# Mutating a nanobody against SdhE

The target is the FAD assembly factor SdhE from Alphaproteobacteria: MTVIPDSPDVVLRPKQKAVLFRAMRRTMSEVERIMQRFIAQELVHMDDVACDRFSELLNQSDADLWDWLTGIKTPPVSVNREDLHRLERYRRE

The starting binder is a nanobody (VHH): DVQLVESGGGLVQPGGSLRLSCAASESTFSGKLVAWYRQGPGEQRELVAVILSLNAKYYADSVKGRFTISRDNAKNMVYLLMSNLRPEDTAVYYCNRDSYTPWGQGTQVTVSS

A model of the two together, with the target as the first chain:
Amino acid sequence: MTVIPDSPDVVLRPKQKAVLFRAMRRTMSEVERIMQRFIAQELVHMDDVACDRFSELLNQSDADLWDWLTGIKTPPVSVNREDLHRLERYRRE
Amino acid sequence: DVQLVESGGGLVQPGGSLRLSCAASESTFSGKLVAWYRQGPGEQRELVAVILSLNAKYYADSVKGRFTISRDNAKNMVYLLMSNLRPEDTAVYYCNRDSYTPWGQGTQVTVSS
């Protein structure tokens, strides 16, 4: 096989598409870069529960996300710390 | 430093087709998020299509069913096959990988009779 065709393709579910759309539309370039690195590796493996949970981070402002990812501010209790830590790993490189 | 180069644009009649290409220096597209964007006259840059790991794909509603994104890992290329083109598809088209690289010059697509 000289070229890998797009089959069998992983078909993104509606909740995955929603996560992708929102992750691709950030206003701070540093946050956008982190989001795109994260979804490039993680999105295809996220079930609907993970997508819903990650969507709560996507609801946050980029300024707040940046402050939490860099340690400038402590995230509120309502923010899922595990998801935030997973995202933080993509801040570098 | 990664440099992405877009090509394949041109003047085409409505209903026509074009295939855009996105080439990178030795930094591979395999396993990476690659996206096509476009910017029409006086408009903001908008997302057109995305390809992710495992060839998962996303398309903006305005192009769904008409455009196809694909990746050729052997040639280290990403393509956007545009079919059934309309005047509103007229724009400069850009590719980007992981929102990391500076925007390239893009490739102009003009759909006009």

The target's site combines a loop (P8, D9, V10, L12) with helical residues, some hydrophobic (L20, F21, M24, I39, A40, L43, V44) and some polar (K17, E32, R33, Q36, R37, Q41, H45). Numbering is sequential along each chain, with no antibody scheme applied. However believable, all structures and binding effects here are computed, not measured.

Each mutant is made from, and compared with, the best design so far, called the parent sequence. Mutations are always in the binder.

## V50→K

Problem: What does V50→K do to predicted affinity?

Solution: It reduces it sharply, and the parent sequence stays. V50, in CDR2, rests against target L20, whereas the lysine mutant has no reliable pose. A long, charged side chain probably suits this hydrophobic spot poorly.

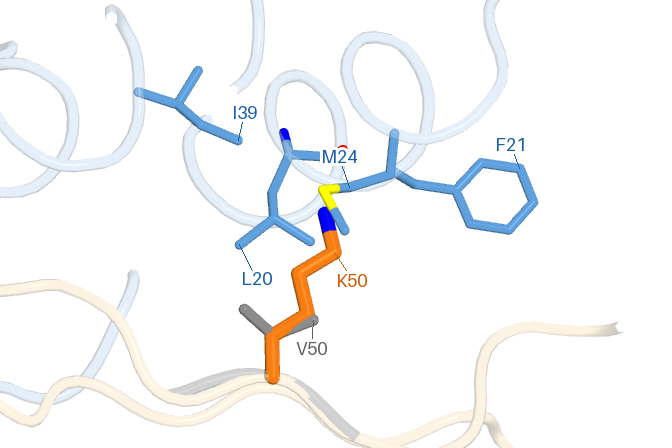
V50→K laid onto the earlier pose near target L20, F21, M24 and I39, with the old side chain gray, the new one orange and target residues blue. The close-ups each come from a single predicted structure, whose polar contacts are dashed; the text counts only contacts that most of the models share.

## S53→I and S99→G

Problem: Say whether S53→I with S99→G raises predicted binding.

Solution: It does, and both mutations enter the parent sequence. In CDR2, position 53 trades a hydrogen bond to the backbone of target A40 for hydrophobic contact with target V44. In CDR3, glycine gives up serine's hydrogen bond to target E32 and its packing on E32 and Q36, but keeps the backbone hydrogen bond to Q36.

Binder L52 also leaves target L43, binder L54 leaves target V44, and binder K57 loses its salt bridge to target D9. The new hydrophobic contact may outweigh these losses, but this mutant cannot separate the two mutations.

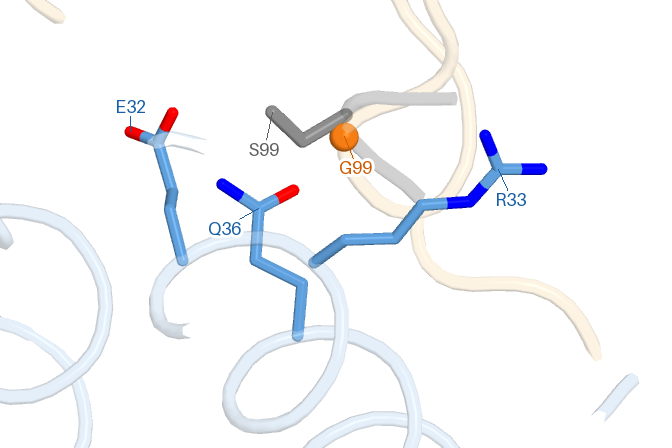
S99→G with target E32, R33 and Q36.

## A56→G

Problem: Where does A56→G stand relative to the parent sequence in modelled binding?

Solution: Far behind, so alanine stays. Its methyl group, in CDR2, nestles against target V10 and L12. Glycine removes that group and may loosen the loop, which could explain why no convincing pose emerges.

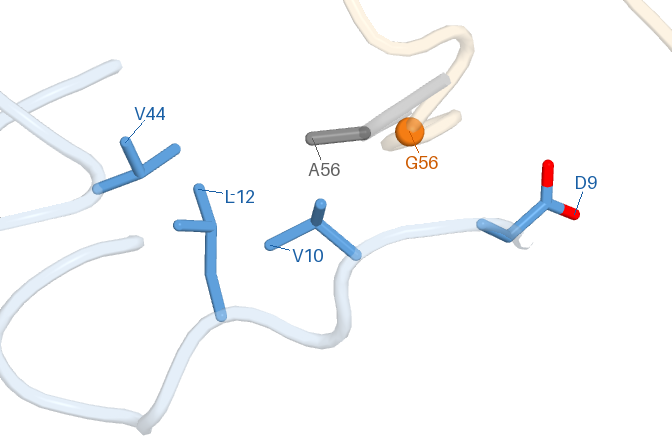
A56→G with target D9, V10, L12 and V44.

## L33→V and L54→K

Problem: Do L33→V and L54→K together push expected affinity up or down?

Solution: Steeply down, and neither is kept. L33, in CDR1, contacts target M24, Q36, I39 and A40. L54, in CDR2, lies against target V10 and shares a backbone-to-backbone hydrogen bond with it. The mutant cannot be placed with confidence. Valine's shorter reach, lysine's charge or both could be responsible.

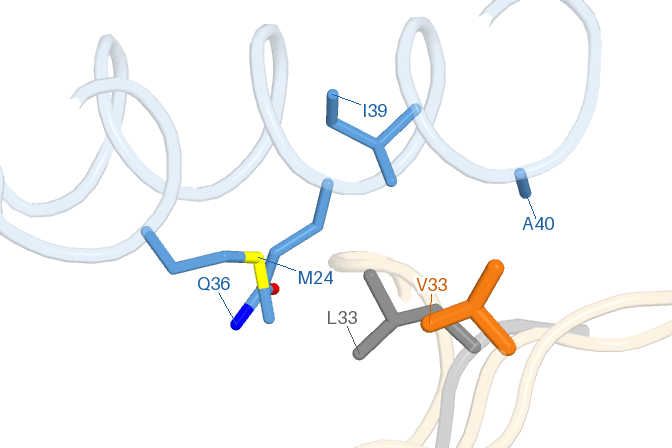
L33→V with target M24, Q36, I39 and A40.

## Y100→E

Problem: Only mutants that improve predicted binding fit the budget. Does Y100→E qualify?

Solution: It qualifies; predicted binding rises, and E100 joins the parent sequence. The CDR3 tyrosine has no lasting contact with the target, and glutamate just grazes target R33. A negative charge near arginine may help, though so faint a contact explains little.

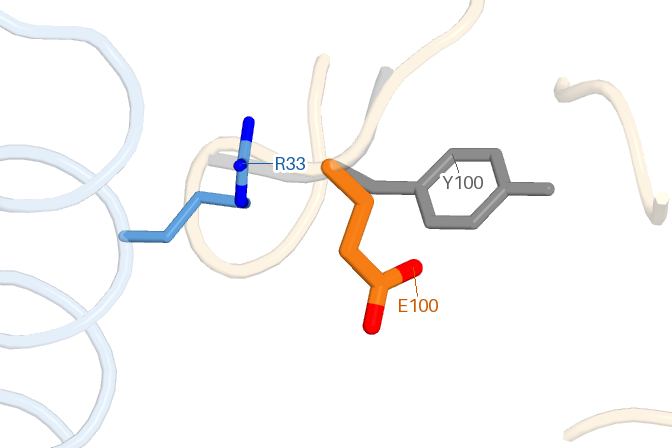
Y100→E with target R33.

## A35→F

Problem: What does A35→F do to computed affinity?

Solution: It reduces it greatly, so the mutation is dropped. A35, in CDR1, only brushes target M24. That might suggest room to fill, yet phenylalanine yields no dependable pose. The ring is probably too large for the space.

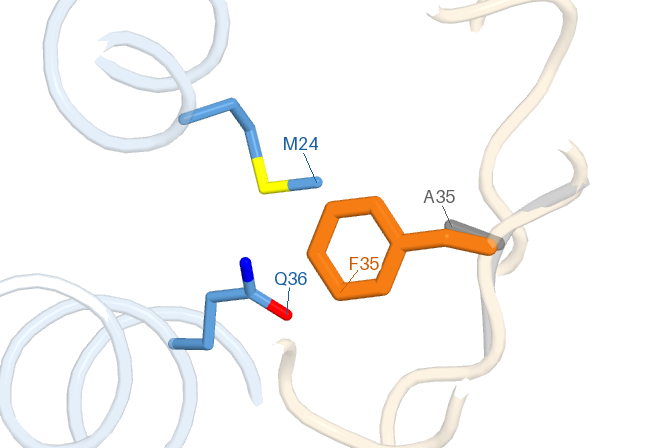
A35→F laid onto the earlier pose near target M24 and Q36.

## L33→R and Y58→W

Problem: Say whether L33→R with Y58→W raises modelled binding.

Solution: It doesn't; it lowers it drastically, and both are discarded. Arginine brings charge to leucine's largely hydrophobic seat among target M24, Q36, I39 and A40. Tryptophan enlarges the CDR2 ring that lies on target K17 and L20. Either could account for the lack of a trustworthy pose.

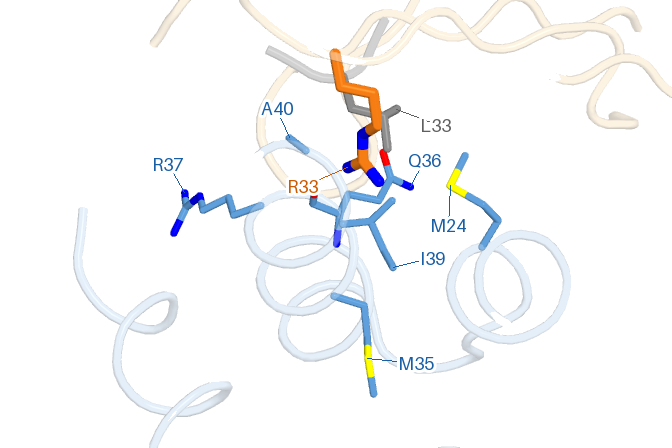
L33→R laid onto the earlier pose near target M24, Q36, I39 and A40.

## A56→I and D98→Q

Problem: Where does the mutant with A56→I and D98→Q stand in predicted binding?

Solution: Far behind the parent sequence, which stays. I56 keeps target L12 but exchanges V10 for V44. In CDR3, D98 sits against target R37, whereas neutral Q98 merely skims R33, Q36, R37 and A40.

Binder V50 also loses target L20, binder Y58 loses target K17, and binder L54 loses its backbone bond to target V10. The bulkier isoleucine may lever CDR2 out of place, but its effect is entangled with the lost charge at 98.

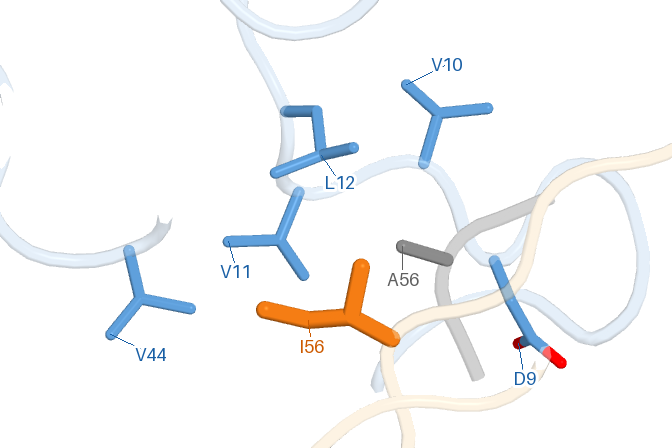
A56→I with target D9, V10, L12 and V44.

## K32→I

Problem: Does K32→I push computed affinity up or down?

Solution: A long way down, so lysine stays. This CDR1 residue makes only glancing contact with target A40, and isoleucine makes none that lasts. Meanwhile binder L33 loses target Q36, and binder D98 loses target R37. Lysine's own contact hardly explains the drop, so it may help position its neighbours.

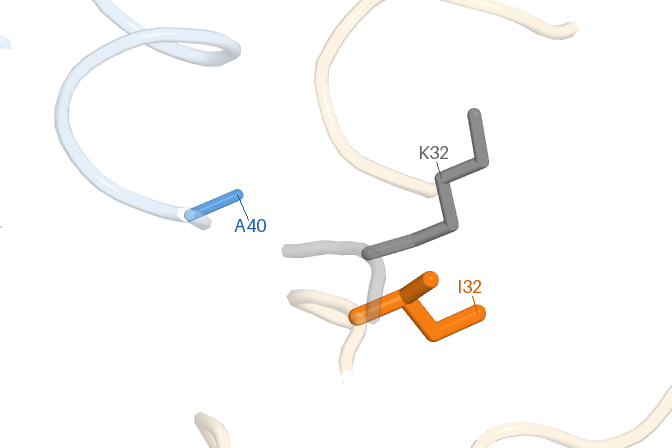
K32→I with target A40.

## G99→F

Problem: Does G99→F earn a place in a budget reserved for predicted improvements?

Solution: It doesn't; predicted binding falls heavily, and glycine stays. G99 hydrogen-bonds to target Q36 through its backbone, while the phenylalanine mutant finds no credible pose. A large ring may obstruct that close approach.

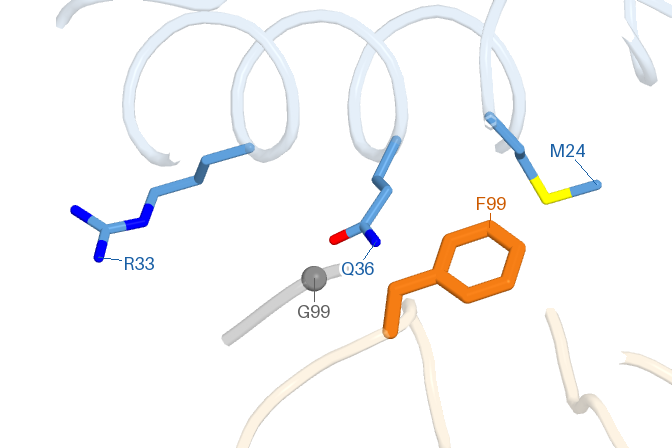
G99→F with target M24, R33 and Q36.

## G99→S

Problem: What does G99→S, restoring the starting residue, do to expected affinity?

Solution: It reduces it, so G99 remains. The backbone bond to target Q36 survives, and binder E100 even gains a salt bridge to target R37, but binder D98 loses its contact with that arginine. Glycine is therefore favored in its own right in this parent sequence, perhaps because even a small side chain shifts CDR3.

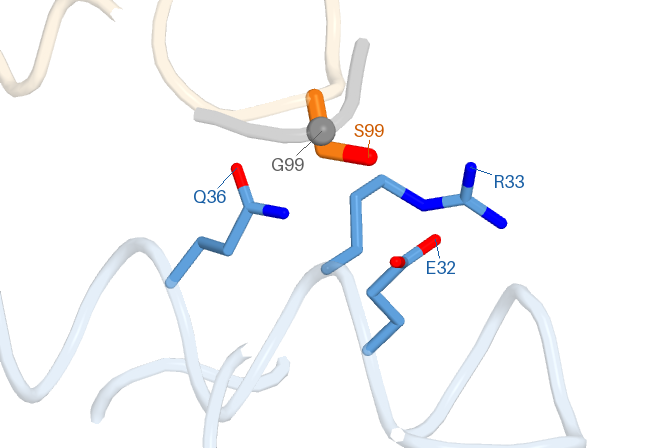
G99→S with target E32, R33 and Q36.

## G31→P

Problem: Say whether G31→P raises computed binding.

Solution: It doesn't; it lowers it, and proline is not kept. The backbone of G31, in CDR1, hydrogen-bonds to target Q41, whereas proline holds no contact. Binder K32 takes over, bonding to and packing against Q41. However, binder L33, L52 and D98 lose target Q36, I39 and R37, respectively. Proline's rigid backbone probably reshapes the loop and disturbs the wider fit.

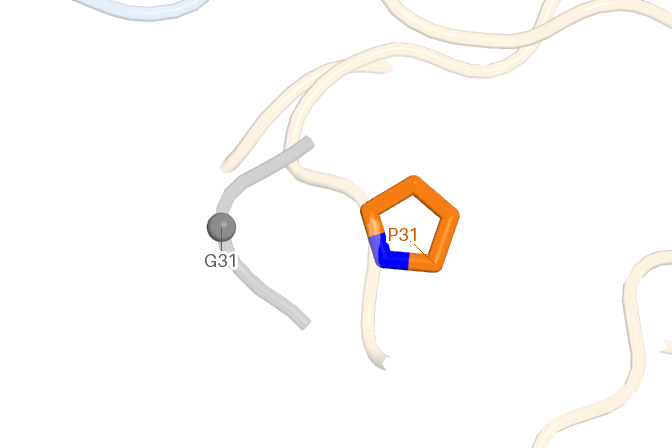
G31→P with the old binder laid onto the new pose and no target residue near enough to draw.

## L52→T

Problem: Where does L52→T stand relative to the parent sequence in expected binding?

Solution: Far behind, so it is set aside. L52, in CDR2, leans on target I39 and V44. Threonine is shorter and more polar, likely leaving this hydrophobic patch poorly covered, and the mutant's pose is uncertain.

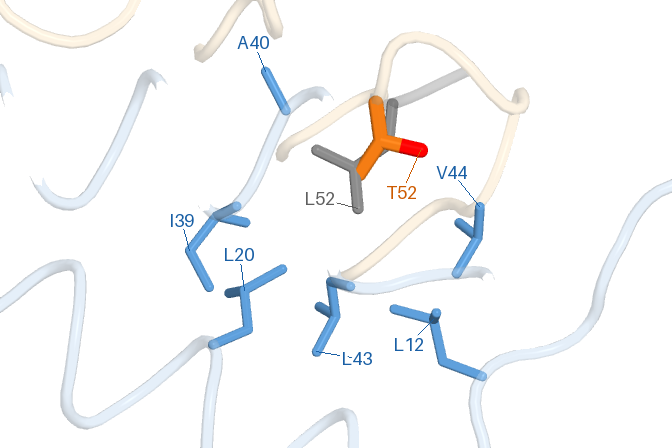
L52→T laid onto the earlier pose near target I39, A40, L43 and V44.

## V50→S

Problem: Does V50→S push modelled affinity up or down?

Solution: Sharply down, and valine stays. Serine gives no reliable pose in place of valine's contact with target L20. Since small serine fails as long lysine does, crowding cannot be the whole story; the position appears to need nonpolar contact.

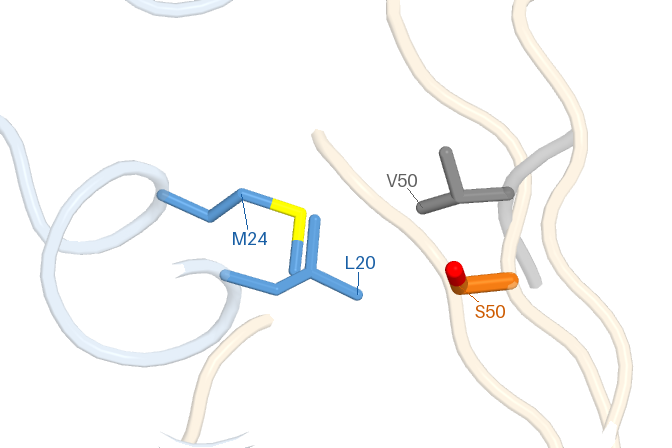
V50→S with target L20 and M24.

## D98→V

Problem: If only predicted gains are worth funding, does D98→V qualify?

Solution: It doesn't; predicted binding drops steeply, and D98 stays. Aspartate lies against target R37, and with valine no convincing pose remains. Both valine and the earlier glutamine remove a negative charge beside arginine, which may matter even though D98 shows no salt bridge.

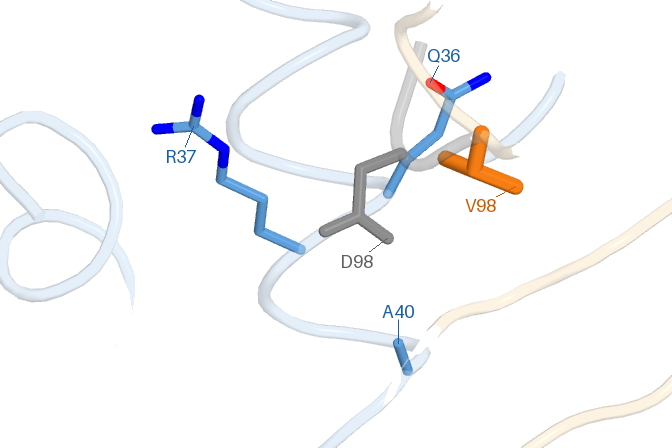
D98→V with target Q36, R37 and A40.

## L52→I

Problem: What does L52→I do to modelled affinity?

Solution: It raises it, and I52 enters the parent sequence. Isoleucine keeps leucine's contacts with target I39 and V44 and adds A40 and L43, while binder I53 now reaches target Q41. Branching nearer the backbone seems to fit this patch better, provided the side chain keeps the hydrophobic bulk that threonine lacks.

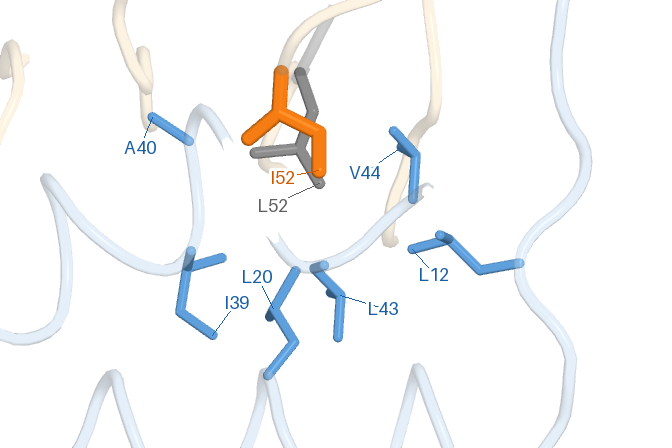
L52→I with target I39, A40, L43 and V44.

## V50→D

Problem: Say whether V50→D raises expected binding.

Solution: It doesn't; it lowers it greatly, and the parent sequence stands. Aspartate is close to valine in size, yet leaves no dependable pose. Burying a charge of either sign against target L20 is probably costly.

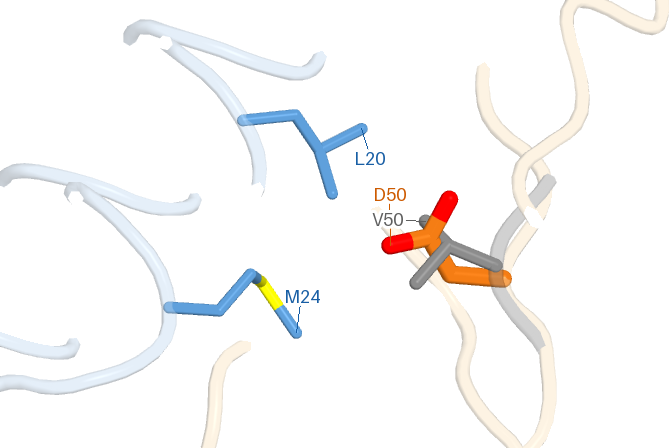
V50→D laid onto the earlier pose near target L20 and M24.

## V50→M and N55→L

Problem: Where does the mutant with V50→M and N55→L stand in computed binding?

Solution: Far behind the parent sequence, so neither is carried forward. Methionine is nonpolar but may be too long for valine's place against target L20. N55, in CDR2, touches and hydrogen-bonds to target D9, a bond leucine's side chain cannot make. The mutant has no trustworthy pose, and the cause cannot be assigned to one mutation.

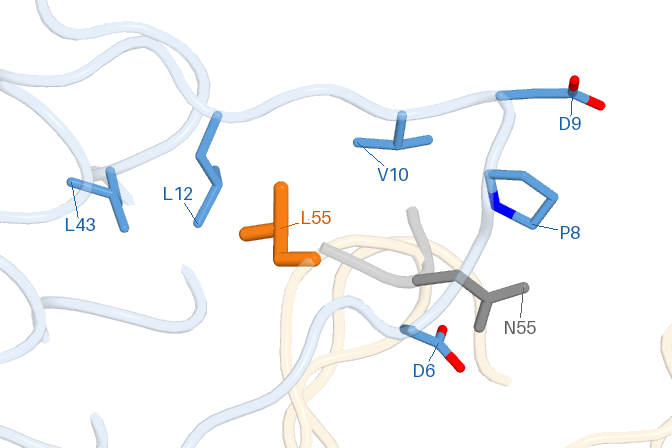
N55→L with target P8, D9, V10 and L12.

## L33→I

Problem: Does L33→I push predicted affinity up or down?

Solution: Far down, and leucine stays. Isoleucine has the same size and hydrophobicity, yet no credible pose results. The space among target M24, Q36, I39 and A40 apparently requires leucine's shape. The very swap favored at position 52 is disfavored here.

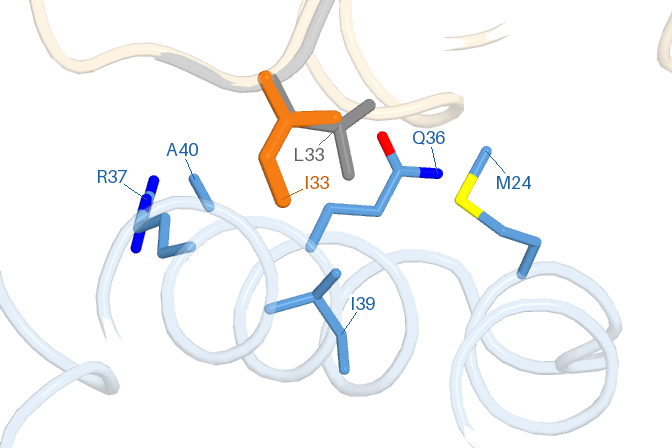
L33→I laid onto the earlier pose near target M24, Q36, I39 and A40.

## What SdhE wants from a binder

The best design carries L52→I, S53→I, S99→G and Y100→E. It is predicted to bind far better than the starting nanobody, with a confidently modelled interface.

Its sequence is: DVQLVESGGGLVQPGGSLRLSCAASESTFSGKLVAWYRQGPGEQRELVAVIIILNAKYYADSVKGRFTISRDNAKNMVYLLMSNLRPEDTAVYYCNRDGETPWGQGTQVTVSS

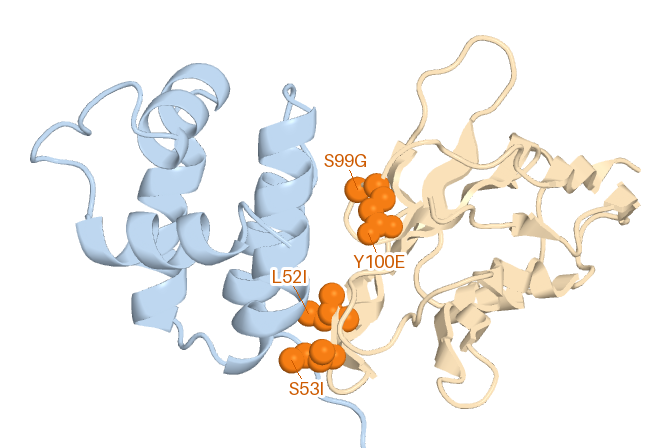
The final complex, with the target pale blue, the binder pale orange and side chains that differ from the start as orange spheres.

The predictions favor a closely fitted hydrophobic centre: leucine at binder position 33 against target M24 and I39, valine at 50 against target L20, and isoleucine at 52 against target I39, A40, L43 and V44. Small alanines suit binder positions 35 and 56. Binder I53 covers target Q41 and V44, L54 and N55 hold the target loop at V10 and D9, and Y58 lies on target K17, L20 and F21, though none of these four is tested alone.

Around that centre, the predictions favor glycines at binder positions 31 and 99, whose backbones bond to target Q41 and Q36, lysine at 32, and acidic residues at 98 and 100 near target R37 and R33. They disfavor polar or charged side chains at 50, a small polar one at 52, rings at 35 and 99, proline at 31, and even a subtle change of shape at 33.